# Substitutions at the interface between a nanobody and TsaB

The target is bacterial TsaB, the type 1 dimerization subunit of the tRNA (adenosine(37)-N6)-threonylcarbamoyltransferase complex.

Target sequence: MKLYIDTSDGKKIIVGVDDEKFETEARKEKSQKLLPFIDELLKKQGKKIKDITEIEVNTGPGSYTGLRVGVSVANAIGWALDIPVNGKDIKKGDTVEIKYET

Starting nanobody (VHH), numbered sequentially along its chain: EVQLLESGGGEVQPGGSLRLSCAASGFTVSDYLKSWYRQAPGKQREWVSTIFHDDLALYAESVKGRFTISRDNAKNTLYLQMSSLRAEDTAVYYCAKVNDNNEDRPFDFLSWGQGTLVTVKP

All structures and binding changes described here come from computational prediction of each variant's interface, and none is measured.

## CDR3 and the target helix around P36

The first trial makes two substitutions in CDR3 of the starting design, N101G and F109L. N101 forms a hydrogen bond with target E40, and F109 rests against target K33. The pair is predicted to be tolerated, with no clear gain, so the starting design remains the baseline, the best design so far on which each trial is built. L109 still meets K33, whereas G101 has no lasting contact. Unless the two changes offset each other, the hydrogen bond to E40 appears to contribute little.

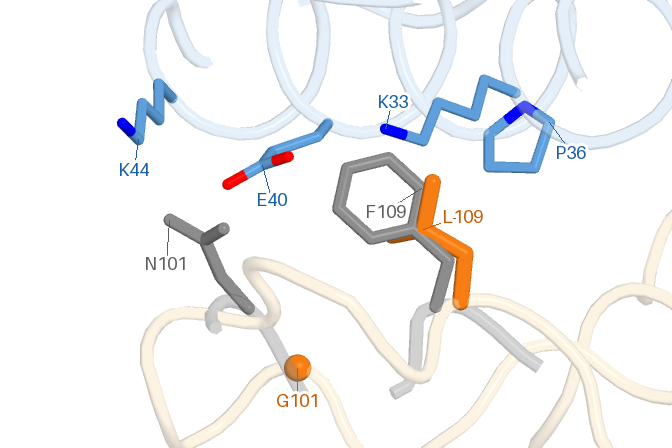
F109L and N101G near target K33, P36, E40 and K44, with old side chains in gray, new ones in orange and target residues in blue. Here and below, any dashes link polar atoms that lie close in one sampled model; some don't hold up in repeat predictions, and the text doesn't count them.

The second trial combines V98A and L110Y, also in CDR3, where V98 lies against target P36 and L110 against target Q32. The modelled interface improves, and both substitutions enter the baseline. A98 only grazes P36, but Y110 spans Q32 and P36, and framework Y37 gains a contact with target S31. The aromatic ring may cover this helical surface better than leucine does while alanine leaves it room, although neither substitution can be credited alone.

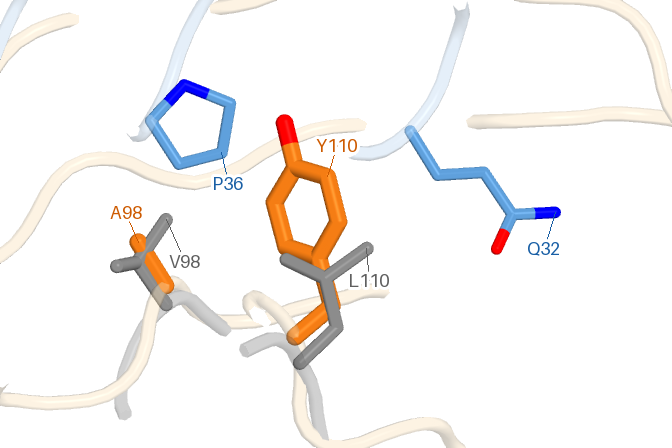
L110Y and V98A beside target Q32 and P36.

## CDR2 at the hydrophobic patch and its lysine rim

L56Y replaces a CDR2 leucine that sits among target I49, A80 and L81. The substitution is computed to be strongly unfavorable. Y56 keeps those neighbors, reaches target K50 and forms a hydrogen bond to the backbone of A80. Elsewhere, binder L33 gains target P36 and binder D54 gains target K48, while binder Y37 loses S31. The added contacts do not account for the result; one possibility is that this nonpolar site poorly accommodates a long ring with a polar tip.

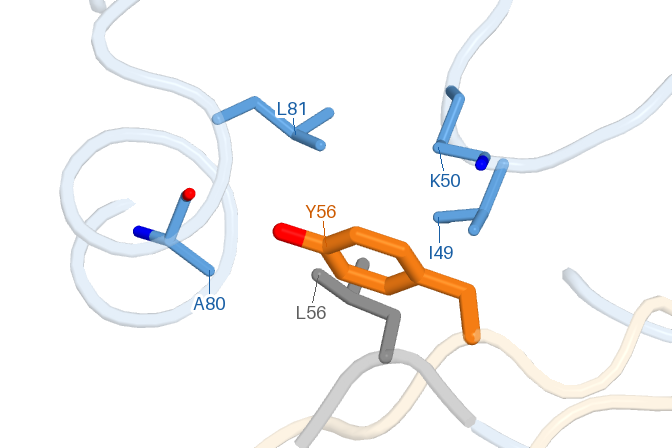
L56Y among target I49, K50, A80 and L81.

Nearby in CDR2, L58F enlarges a leucine that contacts target L35, A76 and I77. The modelled interface deteriorates sharply. F58 retains A76 and I77 and picks up target I49 and A80, but it no longer touches L35. Since both side chains are hydrophobic, shape is the likely issue: branched leucine bridges the helices carrying L35 and A76 in a way that the flat ring apparently cannot.

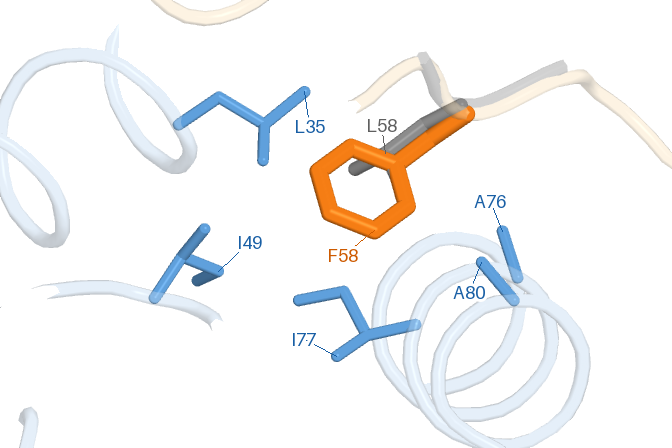
L58F with target L35, I49, A76, I77 and A80.

D54A removes the carboxylate of a CDR2 aspartate that lies against target K50. This is predicted to be severely damaging. The nanobody can no longer be placed reliably on the target, so no new contacts can be assigned. Aspartate plausibly complements the positive charge of target K48 and K50, and it may also support the turn of the CDR2 loop.

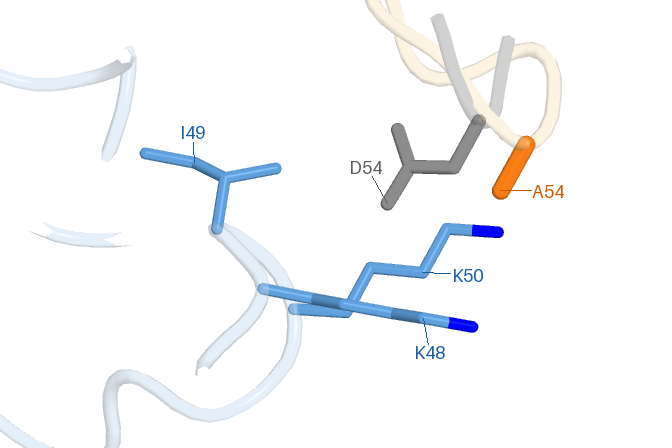
D54A superimposed on the baseline pose, near target K48, I49 and K50.

D54Y exchanges the same aspartate, beside target K50, for a large aromatic residue. The change is predicted to impair binding greatly. Y54 contacts target K48 and forms a hydrogen bond to the backbone of target I49, and the nanobody shifts on the target. As both a small and a large uncharged replacement fare badly, the aspartate's charge or its effect on loop shape probably matters more than size alone.

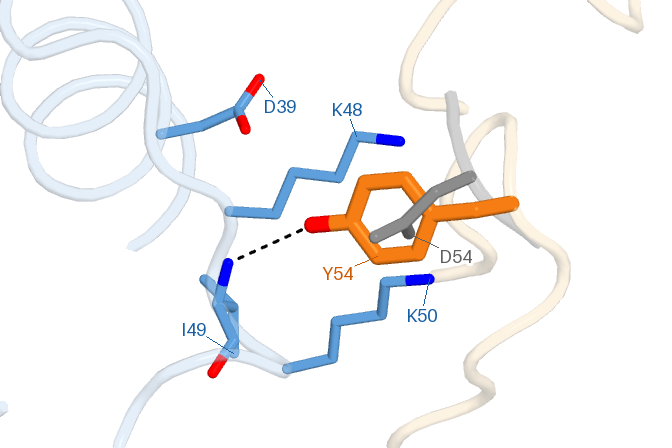
D54Y with target D39, K48, I49 and K50.

## Contacts across the target's helical face

The next trial pairs D31N in CDR1 with Y110F in CDR3. D31 makes only marginal contact with target K43, while Y110 covers target Q32 and P36. Together the substitutions are computed to be unfavorable. N31 has no persistent partner, and F110 touches the same residues as the tyrosine. The cost could arise from losing a negative charge near K43, from losing the tyrosine hydroxyl, or from both.

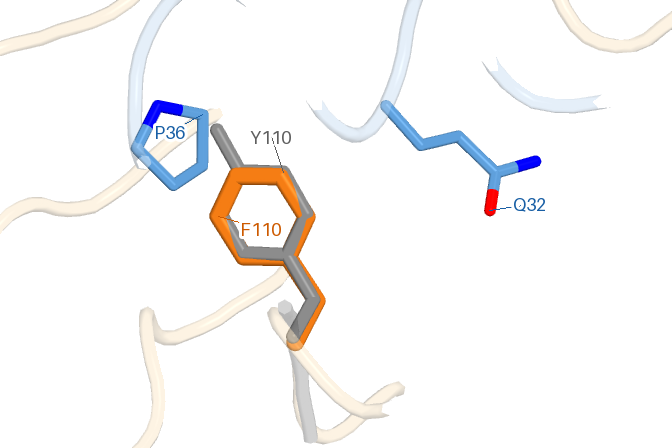
Y110F beside target Q32 and P36.

L56F returns to the CDR2 leucine that meets target I49, A80 and L81. The modelled interface deteriorates, though less than with tyrosine. F56 keeps the same partners, and backbone hydrogen bonds appear between binder D31 and target K43 and between binder H53 and target D39. Binder L33 also gains target P36, but framework Y37 and W47 lose target S31 and A76, respectively. Both aromatic replacements thus alter distant contacts, which suggests that extra bulk at position 56 disturbs how the whole nanobody sits.

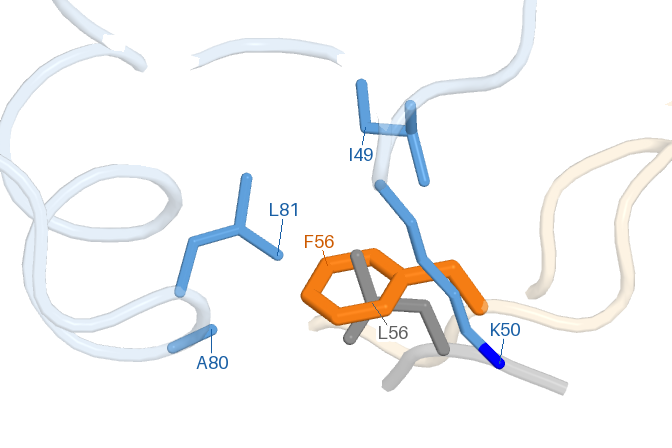
L56F among target I49, K50, A80 and L81.

L58N in CDR2 is then combined with N101S in CDR3. The leucine contacts target L35, A76 and I77, and N101 forms its hydrogen bond with target E40. The combination is computed to be highly unfavorable, and it yields no dependable model of the complex. Because position 101 accepts glycine in the first trial, suspicion falls mainly on the polar amide introduced into the hydrophobic site at position 58, although L58N is not tested alone.

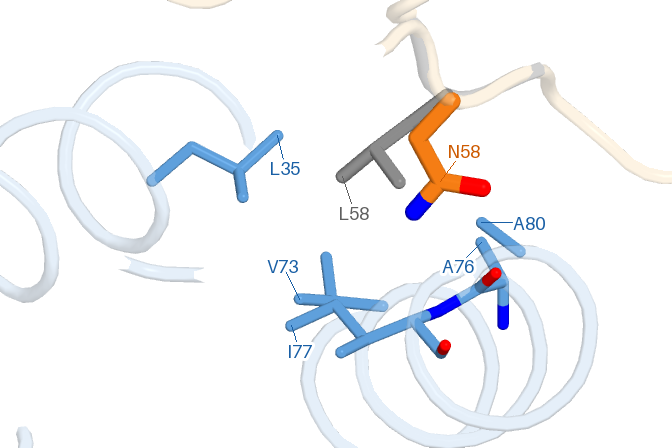
L58N overlaid on the baseline pose, with target L35, V73, A76, I77 and A80.

A57V enlarges the CDR2 alanine between the two leucines, a residue that only brushes target A80. Predicted binding is essentially unchanged, and the baseline keeps alanine. V57 is just as peripheral, probably because this side chain points away from the patch that its neighbors occupy.

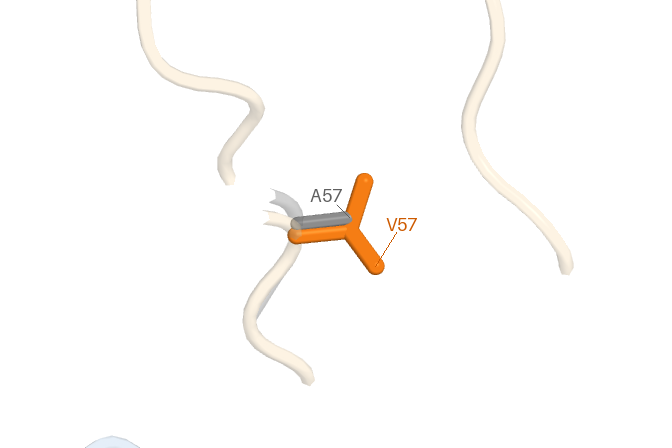
A57V, with no target residue close enough to be drawn.

In CDR1, L33F alters a leucine that lies against target L35 and D39 in the baseline. The substitution is predicted to impair binding. F33 preserves both contacts and adds target P36, so the contacts offer no direct explanation. The ring may simply be too bulky for the space beside this helix.

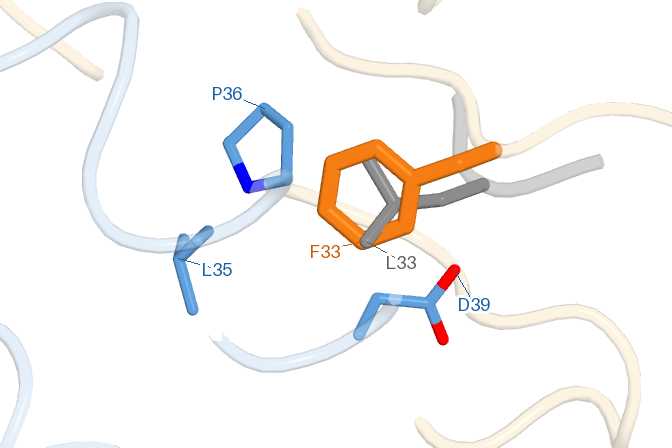
L33F against target L35, P36 and D39.

## CDR3 along the surface from Q32 to E40

D54G and F109G remove one side chain each from CDR2 and CDR3. In the baseline, D54 touches target K50, and F109 lies across target K33, P36 and F37. The pair is predicted to be damaging. Neither glycine holds a stable contact, and binder Y110 loses P36, while binder F107 comes to rest against target Q32, K33 and P36, perhaps partly replacing the missing ring. The penalty cannot be divided between the substitutions. It is milder than that of D54A or D54Y, which hints that glycine permits a CDR2 conformation those residues disfavor.

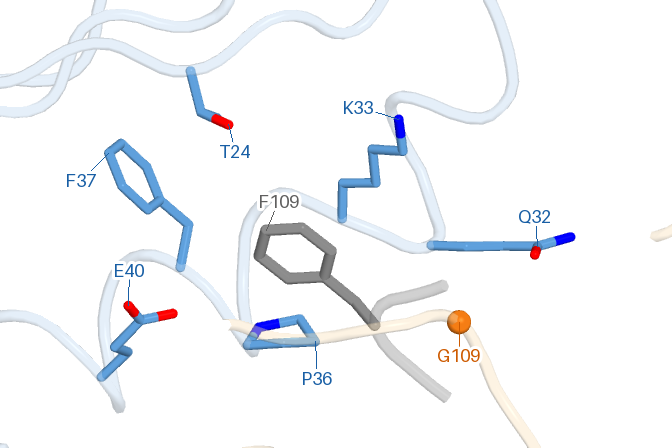
F109G with target T24, Q32, K33, P36, F37 and E40.

A98L lengthens the CDR3 alanine that just reaches target P36. The result is computed to be unfavorable. L98 makes fuller contact with P36, but binder F109 and Y110 already cover that proline in the baseline, and a larger residue may crowd them.

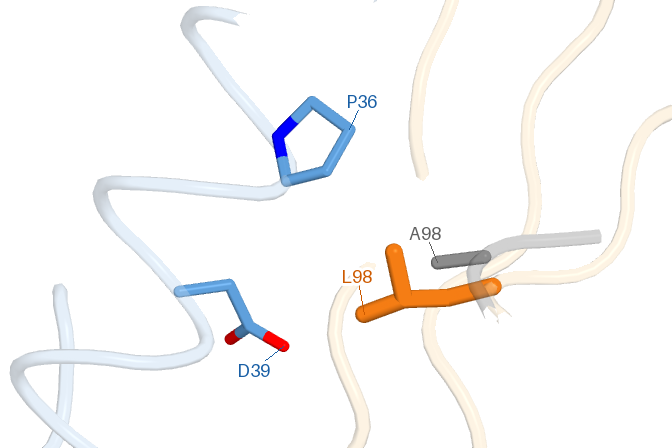
A98L near target P36 and D39.

A98Y places an aromatic ring at the same position, in place of the alanine's faint contact with target P36. The modelled interface deteriorates. Y98 also sits against P36, and the similar outcome for an aliphatic and an aromatic side chain points to limited space as the common cause.

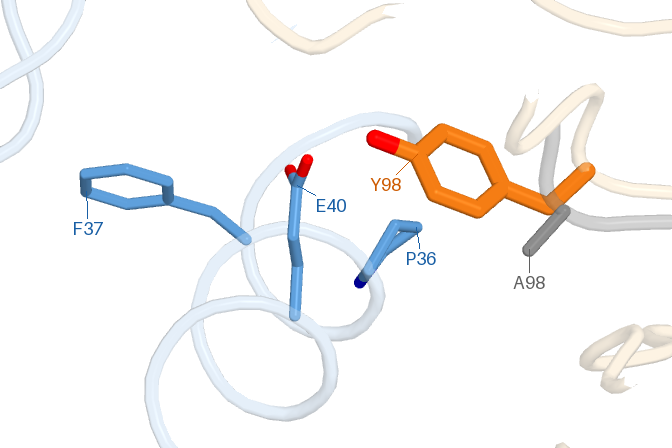
A98Y near target P36, F37 and E40.

F107R changes a CDR3 phenylalanine that has no consistent target contact in the baseline. This substitution is predicted to be advantageous and is carried forward. R107 forms a salt bridge with target E40. The gain probably comes from placing a long, positively charged side chain within reach of that carboxylate, and possibly also from removing a hydrophobic group that the interface does not use.

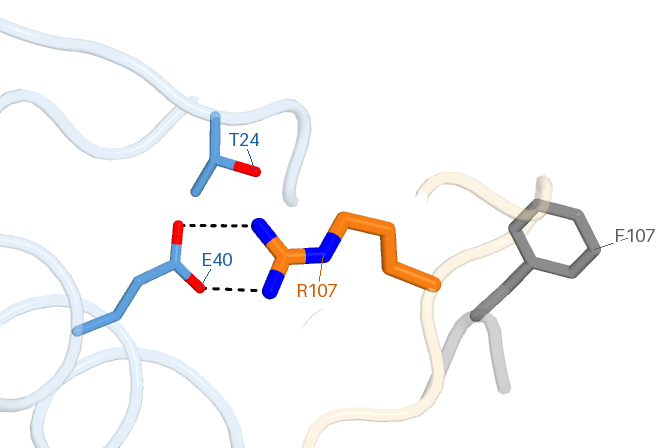
F107R with target T24 and E40.

## CDR2 beside target D39

On the baseline that now contains R107, F52V shortens a CDR2 phenylalanine that contacts target D39 and I49. Binding is predicted to be severely impaired, and the variant has no well-defined position on the target. Valine is presumably too short to fill the space between the D39 helix and I49, where the ring may act as an anchor.

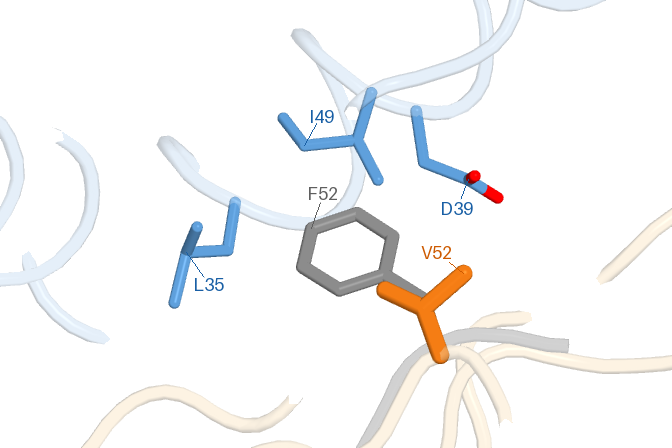
F52V mapped onto the baseline pose, with target L35, D39 and I49.

H53T replaces the adjacent CDR2 histidine, which lightly touches target D39 and K43. The substitution is computed to be favorable and joins the baseline. T53 itself makes only a glancing contact with target K48, but target L35 now meets binder F52 instead of binder L33. The benefit may therefore be indirect, with the smaller, branched residue allowing F52 to settle further into the hydrophobic patch.

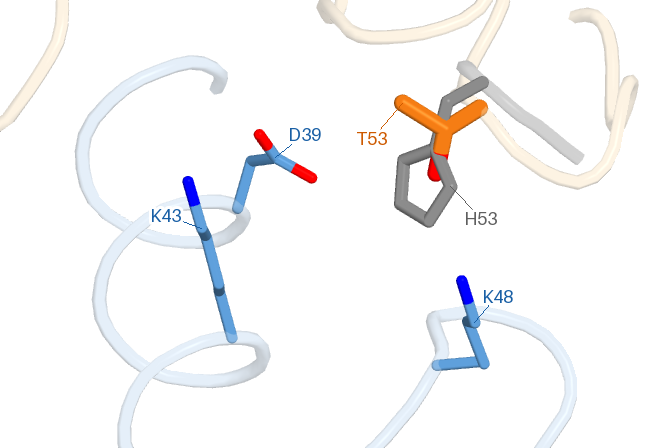
H53T near target D39, K43 and K48.

## The assembled interface

The best design overall carries H53T, V98A, F107R and L110Y. Its interface is modelled with confidence, and it is predicted to bind far better than the starting design.

Final sequence: EVQLLESGGGEVQPGGSLRLSCAASGFTVSDYLKSWYRQAPGKQREWVSTIFTDDLALYAESVKGRFTISRDNAKNTLYLQMSSLRAEDTAVYYCAKANDNNEDRPRDFYSWGQGTLVTVKP

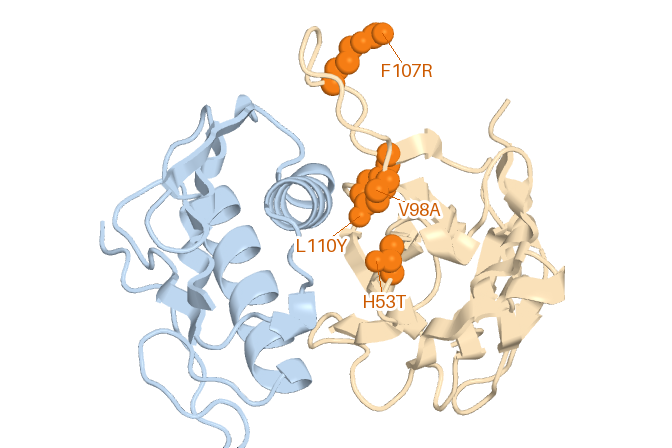
The final complex, with the target in pale blue, the nanobody in pale orange and the side chains that differ from the start as orange spheres.

The predictions favor a binder that fits closely against the hydrophobic patch formed by target L35, I49, A76, I77, A80 and L81. CDR2 carries this part of the interface, with phenylalanine preferred at position 52 and leucine at 56 and 58, supported by W47 and T50. At the rim, aspartate is preferred at 54, beside target K48 and K50, and threonine is preferred to histidine at 53.

Along the target helix from Q32 to F37, the favored CDR3 combines a small residue at 98 with tyrosine at 110 and keeps a hydrophobic side chain at 109, while framework Y37 and W112 meet target Q32. Arginine is favored at 107, although its salt bridge to target E40 is not among the contacts of the final model and should be regarded as uncertain.

The predictions argue against aromatic rings at binder positions 33, 56 and 58, large residues at 98, shortening F52 to valine and replacing D54; a polar residue at 58 is also suspect. Positions 57 and 101 appear more permissive. Several unfavorable variants gain contacts or hydrogen bonds, so against this target the predictions favor side chains that match the size and shape of each site over those that merely reach more of the surface.